# A minibinder against a FecR family protein

The target is a FecR family protein from Pseudomonadota.

Target sequence: MIKPQWLLAALLALPATQLQASGPAGTVKRVTGQVQVERGAEKLKAEPGMALFEADKVRTGSDGAVGITLRDETLLSAGANSLLVLDKFSFDQTTHQGAMQASLKRGRLAVATGKLAKTSPQTVEFHTPASILGVRGTEFALEVNAHETE

Starting binder sequence: PPSPAELLEAFRAFMRRLFGGDDDLSSADSQRDHRELFDFLRQSALADLGDARYFVFERDEDGRIYLFVVDLDQ

Predicted complex (target, then binder):
Amino acid sequence: MIKPQWLLAALLALPATQLQASGPAGTVKRVTGQVQVERGAEKLKAEPGMALFEADKVRTGSDGAVGITLRDETLLSAGANSLLVLDKFSFDQTTHQGAMQASLKRGRLAVATGKLAKTSPQTVEFHTPASILGVRGTEFALEVNAHETE
Amino acid sequence: PPSPAELLEAFRAFMRRLFGGDDDLSSADSQRDHRELFDFLRQSALADLGDARYFVFERDEDGRIYLFVVDLDQ
């Protein structure tokens, strides 16, 4: 072997890719009726106080509703027959910087934005099957009547 | 039809009820509250909207409240 420096470069190619300690995105605040959280392959019954994480899917039944508080104090209320996905969430409690992406695949969602939208509105997106929405106001609602079963 | 200010007040009352403390909010009450809110919001629309809708409250410099209703299927 010619030079040991490429071995050192290989060592430097092991970045801190291991951990993502992003922590919870938020917490379930209120549940009525049937509400389920899908986390990977697991299906969990939603309960007040339950932590929600990035990539969680929140599904409400025909009698269900859920209130969610995100770490930046964003309030999310999903009505019956809703599928809400917390695609991305990061929030620094000191700087109030981060990013959020949530998707409403179907149903009804009412939103009161929190600190992330105030500090970095360009990093907050809400997705529907038809469109990607940036934050425009502090209070808004989405309704998706399409039946997206997958 | 409700004014934008009345709709915003209804929206805020709805959110306060869900998050702020009615300890025994039933499934039926919650479904009614969501239905009534979205029925109010839809009443502000002058035309039929597609299957995806966006309702956003804004306030201008004079404090007037506007509700923008957007057809997301466009």

All structures and binding outcomes here are computed predictions, and none comes from a laboratory measurement.

## The binder's helices

The first variant puts alanine in place of Ser27 and asparagine in place of Gln31, and predicted binding is essentially unchanged. In the binder's second helix, Ser27 gives up a hydrogen bond to the backbone of target Asp63, and the alanine rests against target Thr32. Asn31 now bonds to that same backbone, which may compensate. The starting design remains the running best.

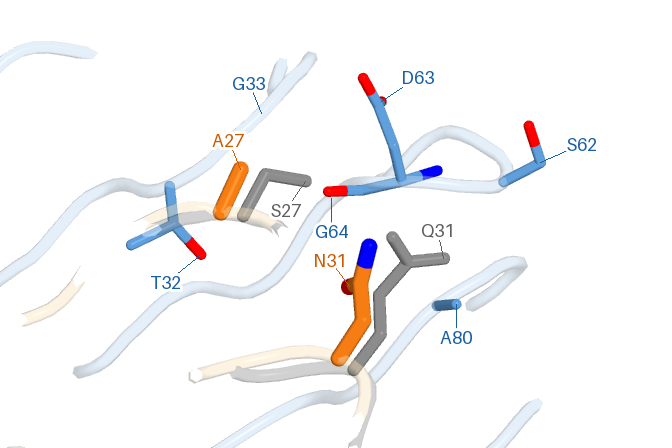
Alanine at 27 and asparagine at 31 near target Thr32 and Asp63, with old side chains gray, new ones orange and target residues blue. Throughout, dashed lines are the polar contacts of just the one model drawn; the text follows the consensus of the predictions, so the two can differ.

With methionine in place of Leu18 and isoleucine in place of Val70, the modelled interface improves. Met18, in the first helix, keeps the backbone hydrogen bond to target Arg30 but loses leucine's packing against target Arg30 and Ser77. Binder Phe19 now reaches that serine. Position 70, in the second strand, has no steady target contact either way, so the gain has no obvious source. Both replacements enter the running best.

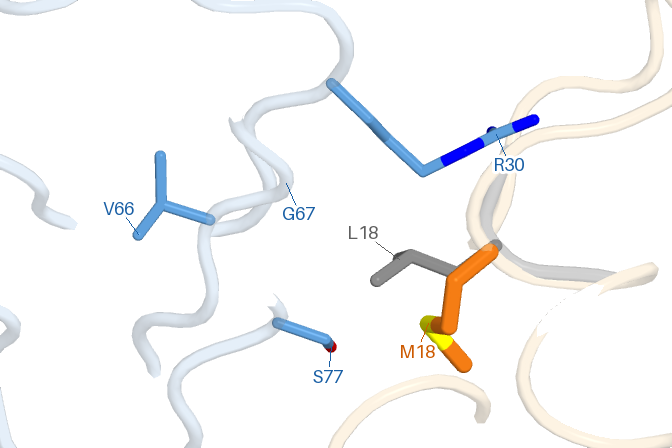
Methionine in place of Leu18, near target Arg30 and Ser77.

Tyrosine in place of Phe11, together with leucine in place of Val56, weakens predicted binding. The first-helix ring still lies against target Ala110, Glu139 and Phe140, and the tyrosine adds hydrogen bonds to the backbone of target Val111 and Phe140. In the first strand, position 56 trades target Phe140 for Arg136. Burying a hydroxyl may cost more than its bonds repay, or the lost hydrophobic contact may matter. Neither replacement is kept.

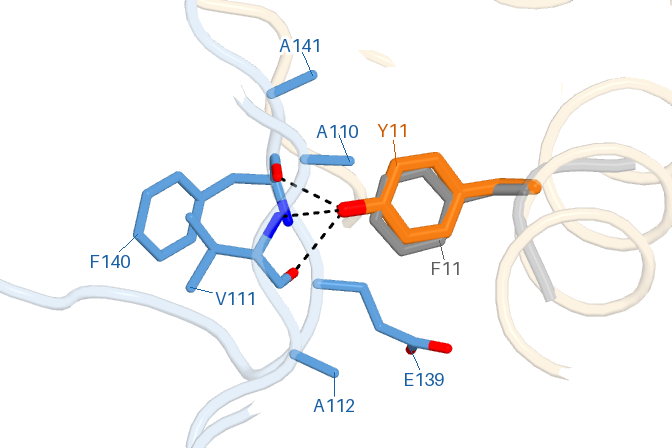
Tyrosine in place of Phe11, among target Ala110, Val111, Glu139 and Phe140.

## The target's strand from Glu139 to Glu143

The next variant has phenylalanine in place of Arg42 and tryptophan in place of Phe55, and the modelled interface deteriorates. Arg42, in the second helix, forms a salt bridge with target Glu143 despite lying near the like charge of target Arg108, whereas phenylalanine finds no steady partner. Trp55 preserves the strand's backbone pairing with target Ala141 and also touches Glu143, but that packing may be a poor substitute for a charge pair.

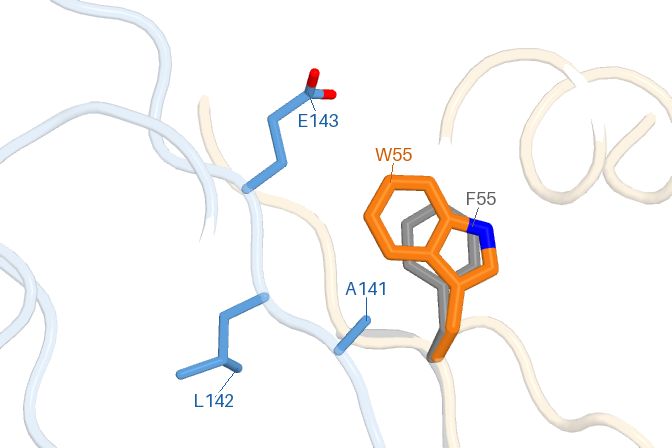
Tryptophan in place of Phe55, beside target Ala141, Leu142 and Glu143.

Leucine in place of Phe11 and glutamine in place of Leu72 give much weaker predicted binding. The smaller Leu11 no longer reaches target Ala110. In a binder loop, the polar Gln72 touches target Ala130 and Ser131 but leaves Thr128 and Leu133. Binder Phe57 also loses its backbone bond to target Glu139. Thinner hydrophobic contact at either site could loosen the strand pairing.

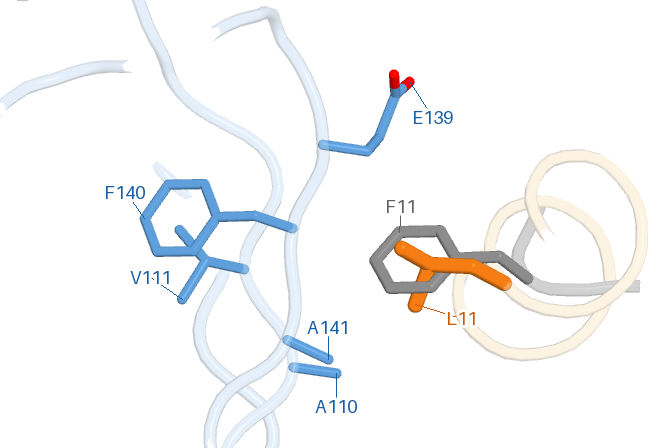
Leucine in place of Phe11, near target Ala110, Glu139 and Phe140.

When alanine in place of Ser27 is combined with glutamate in place of Arg53, the modelled interface deteriorates sharply. Arg53, in the first strand, holds target Glu143 through both backbone pairing and a salt bridge. Glu53 does neither, and the binder shifts. Ala27 again exchanges the bond to target Asp63 for contact with Thr32. Since that was tolerated alongside Asn31, repulsion between the glutamates is the likelier cause.

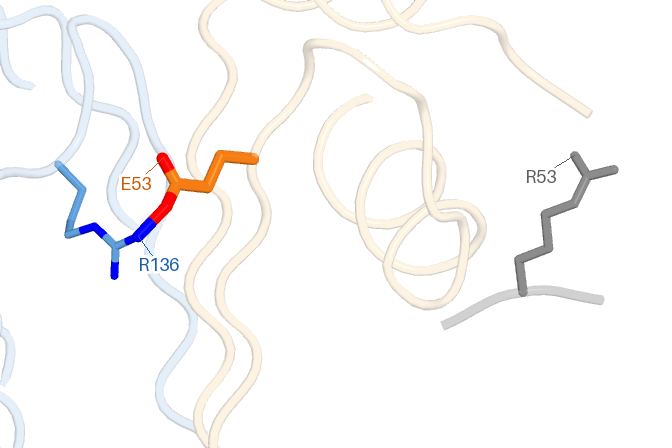
Glutamate in place of Arg53, with target Arg136 drawn and the old binder laid onto the new pose.

## The first helix and the loop beside target Lys29 and Arg30

Predicted binding falls steeply with asparagine in place of Phe11 and leucine in place of Phe19. Small, polar Asn11 only grazes target Ala110 and Glu139 and loses Phe140. Leu19 retains target Gly67, Ile68 and Leu75 but not Lys29, Leu76 or Ser77. Removing both rings probably leaves the first helix too little hydrophobic surface to bury.

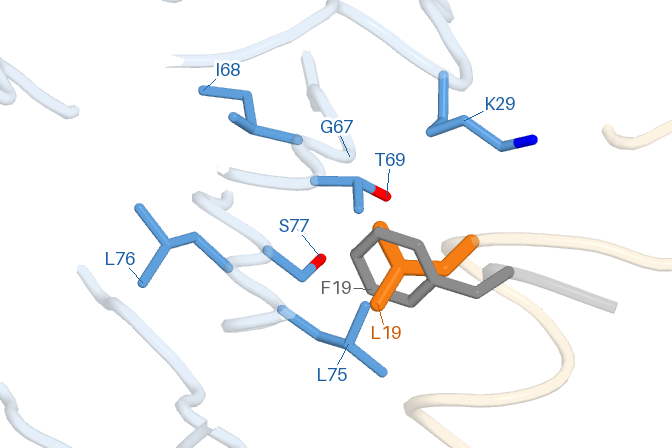
Leucine in place of Phe19, near target Lys29, Gly67, Ile68 and Leu75.

Valine in place of Phe19 and aspartate in place of Gly21 make predicted binding stronger. Valine covers less of the target, keeping Lys29, Gly67 and Leu75, but binder Met15 gains target Leu76 and Ser77, and binder Phe11 gains target Val111. In the loop, where glycine only brushes target Arg30, Asp21 forms a salt bridge with target Lys29. The charge pair and the resettled helix may both contribute. This variant becomes the running best, so a ring at 19 appears dispensable.

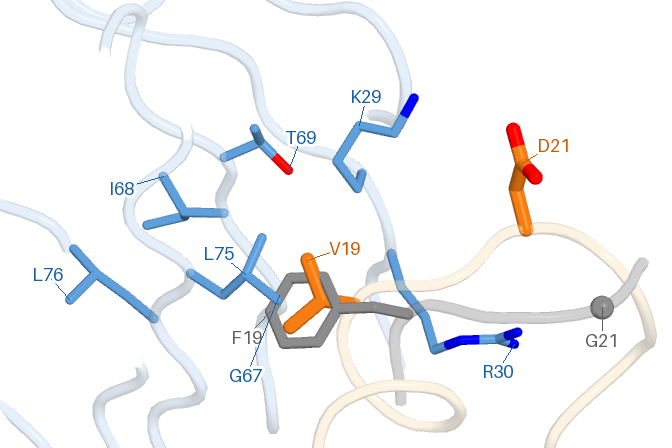
Valine in place of Phe19 and aspartate in place of Gly21, near target Lys29, Arg30, Gly67 and Leu75.

Further along the loop, serine in place of Asp24 and alanine in place of Leu25 leave the modelled interface far poorer. Asp24's faint contact with target Arg30 disappears. Leu25 lies against target Arg30 and Thr32, which alanine is too short to cover. Binder Ser27 and Gln31 also lose their bonds to target Asp63, suggesting that this loop helps position the second helix.

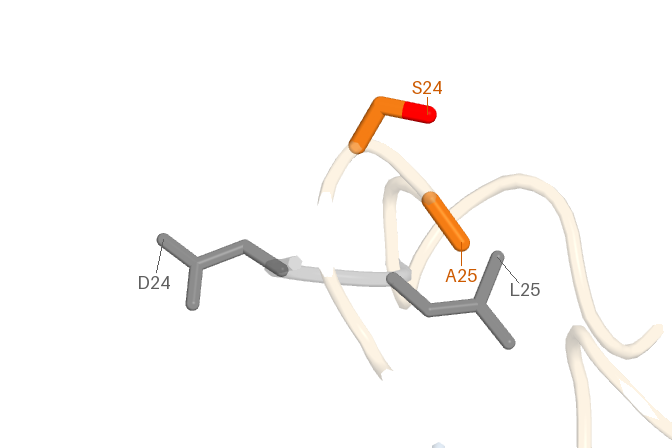
Serine in place of Asp24 and alanine in place of Leu25, with the old binder laid onto the new pose and no target residue near enough to draw.

A variant with tryptophan in place of both Asp22 and Phe68 is predicted to bind more weakly. Trp22 turns a glancing loop contact with target Arg30 into a backbone hydrogen bond, and Trp68, in the second strand, sits more fully against target Arg136. These gains do not explain the result. Removing an acid near the basic target residues may count, as may the lost bond from binder Asp51 to target His147.

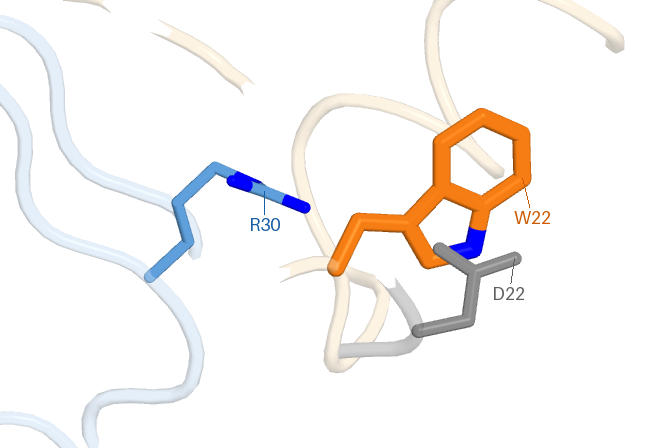
Tryptophan in place of Asp22, beside target Arg30.

## The binder's first strand and the loops

With glutamate in place of Asp23 and arginine in place of Phe55, predicted binding is much weaker. Glu23 keeps the loop's backbone bond to target Arg30. Arg55, however, loses both pairing and packing with target Ala141. The binder shifts, its Phe68 pairs with that alanine instead, and its Asp51 leaves target Asn145 and His147. Tryptophan preserves the pairing at 55, so a charged side chain may be what unsettles the strand.

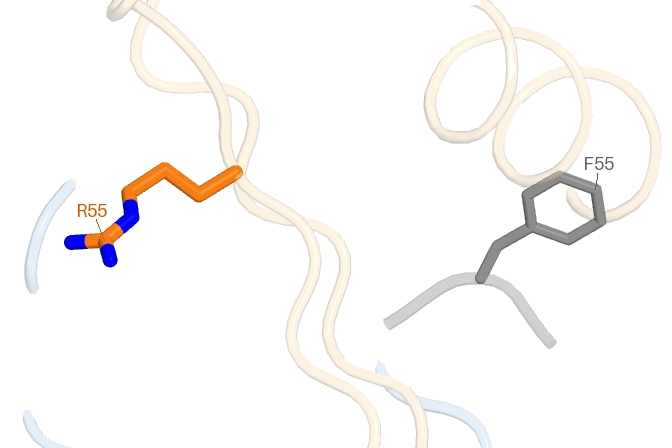
Arginine in place of Phe55, with the old binder laid onto the new pose and no target residue within drawing range.

The modelled interface deteriorates severely with isoleucine in place of Asp23 and lysine in place of Arg42. The binder can no longer be placed reliably, so no new contacts can be read. In the running best, Asp23 bonds through its backbone to target Arg30, and Arg42 pairs with target Glu143. A branched hydrophobic residue might distort the loop, and lysine lacks arginine's reach, but both explanations are conjecture.

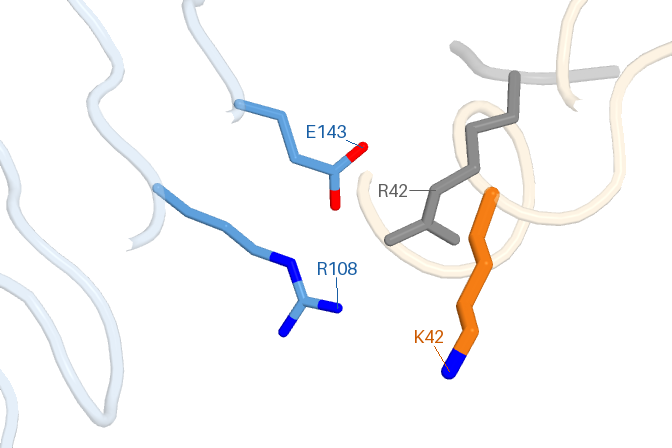
Lysine in place of Arg42, near target Arg108 and Glu143, with the variant laid onto the earlier design's pose.

Valine in place of Ala52 and glutamine in place of Asp73 lower predicted affinity. At the start of the first strand, valine turns light contacts into packing against target Thr128, Ala130 and Val144, while loop position 73 still only skims Ala130. Binder Asp51 and Arg53 lose their packing with target Asn145 and Glu143, respectively, so the extra bulk may displace its neighbours.

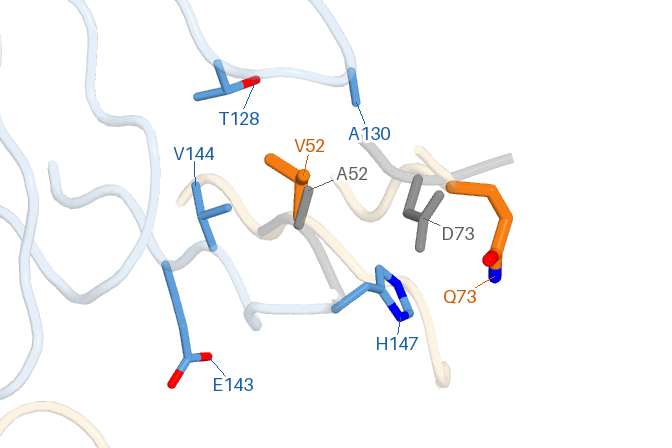
Valine in place of Ala52 and glutamine in place of Asp73, near target Thr128, Ala130 and Val144.

Asparagine in place of Arg53, with valine in place of Phe68, causes a large drop in predicted binding. Asn53 keeps none of arginine's contacts with target Glu143, and binder Asp51 lets go of target Asn145 and His147. Position 68 merely swaps a faint touch on target Arg136 for one on Ala141. Because neutral asparagine loses the same bonds as glutamate, the missing arginine may matter even without repulsion.

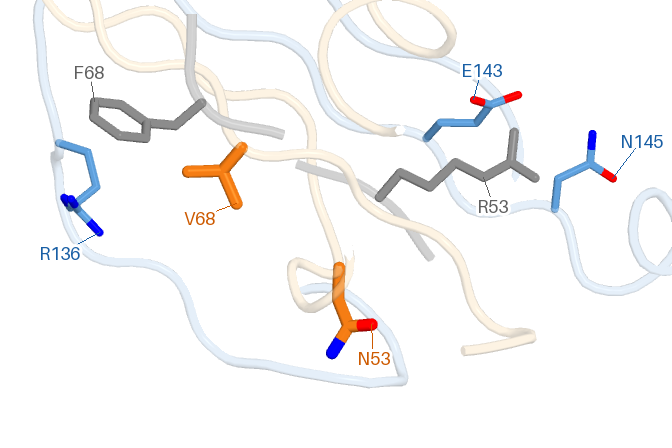
Asparagine in place of Arg53 and valine in place of Phe68, with target Arg136, Glu143 and Asn145.

## The second helix and the edges of the site

The modelled interface worsens greatly with isoleucine in place of Leu8 and tryptophan in place of Phe38. In the first helix, Ile8 loses leucine's contact with target Glu139. In the second, Trp38 adds target Leu109 and Leu142 to the Arg108, Ala141 and Glu143 that phenylalanine touches. Binder Asp51 and Arg53 lose packing, so the larger ring may crowd the neighbouring strand.

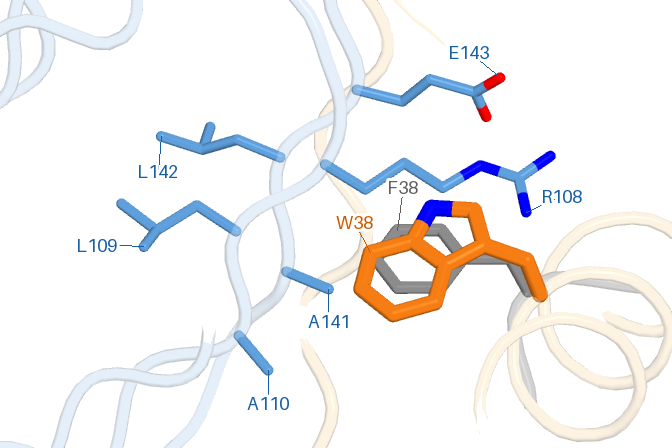
Tryptophan in place of Phe38, among target Arg108, Leu109, Ala141, Leu142 and Glu143.

Leucine in place of Ser27 and asparagine in place of Phe38 also yield far weaker predicted binding. Leu27 touches target Thr32 but gives up the bond to Asp63. Asn38 keeps only target Arg108, losing Ala141 and Glu143. Taken with the tryptophan variant, this suggests a site sized for phenylalanine, although neither variant changes position 38 alone.

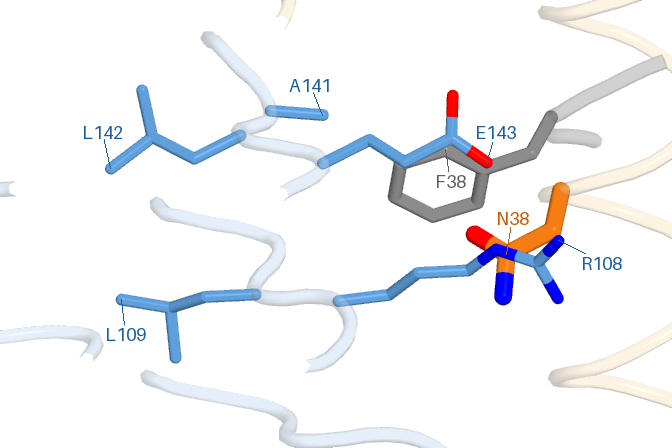
Asparagine in place of Phe38, near target Arg108, Ala141 and Glu143.

With isoleucine in place of Arg17 and leucine in place of Asp51, the modelled interface deteriorates markedly. Ile17 keeps the first helix's backbone bond to target Arg30. Leu51, in the loop before the first strand, still pairs with the backbone of target Asn145 but cannot hydrogen-bond to His147 as aspartate does. A variant that loses this bond earlier declines less, so it is probably only part of the explanation.

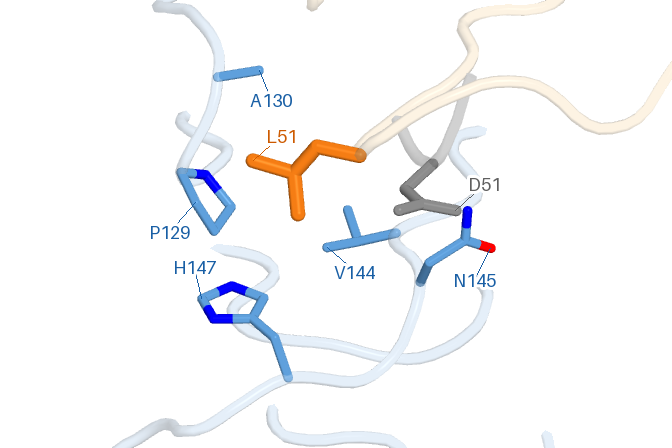
Leucine in place of Asp51, beside target Asn145 and His147.

Proline in place of Leu8 and arginine in place of Ser27 greatly weaken predicted binding. Pro8 hardly reaches target Glu139, and proline tends to disturb a helix. Arg27 trades serine's hydrogen bond for a salt bridge with target Asp63 and contact with Gly33. The binder shifts, and its Asp51 loses target Asn145 and His147. A distorted helix or the long arginine could be responsible.

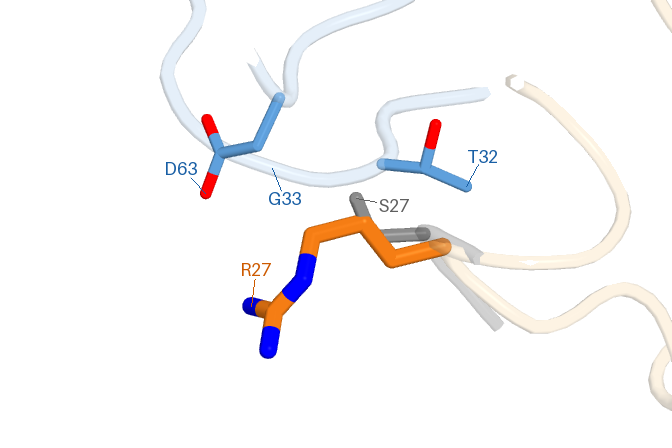
Arginine in place of Ser27, near target Thr32, Gly33 and Asp63.

## The whole interface

The best design overall carries Met18, Val19, Asp21 and Ile70. Its interface is modelled with confidence, and its predicted binding is far stronger than that of the starting design.

Final binder sequence: PPSPAELLEAFRAFMRRMVGDDDDLSSADSQRDHRELFDFLRQSALADLGDARYFVFERDEDGRIYLFVIDLDQ

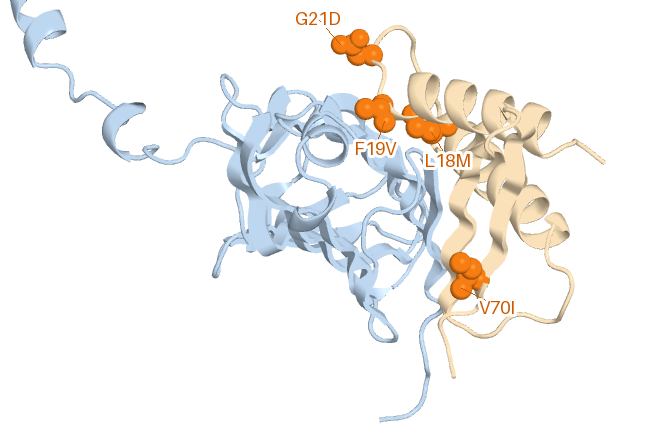
The final complex, with the target pale blue, the binder pale orange and side chains that differ from the start shown as orange spheres.

Because the replacements come in pairs, preferences at single positions are inferences. The predictions favor a binder strand whose backbone pairs, through positions 51, 53, 55 and 57, with target Asn145, Glu143, Ala141 and Glu139. Along it they favor a small residue at 52, arginine at 53 and phenylalanine at 55, preceded by aspartate at 51 to bond with target His147.

Hydrophobic side chains of fitting size support this pairing. Binder Phe11 and Met15 cover target Ala110 and Val111, binder Phe38 lies over target Ala141, and binder Leu72 meets target Leu133. Leucine is favored at binder positions 8 and 25, while valine suffices at 19. Around these, the predictions favor complementary charges, with binder Asp21 facing target Lys29 and binder Arg42 facing target Glu143.

They disfavor removing the arginines that face target Glu143, putting polar residues at binder positions 11, 38, 55 or 72, and adding bulk beside the paired strand. New local contacts bring no predicted benefit in the variants where that strand loses part of its hold.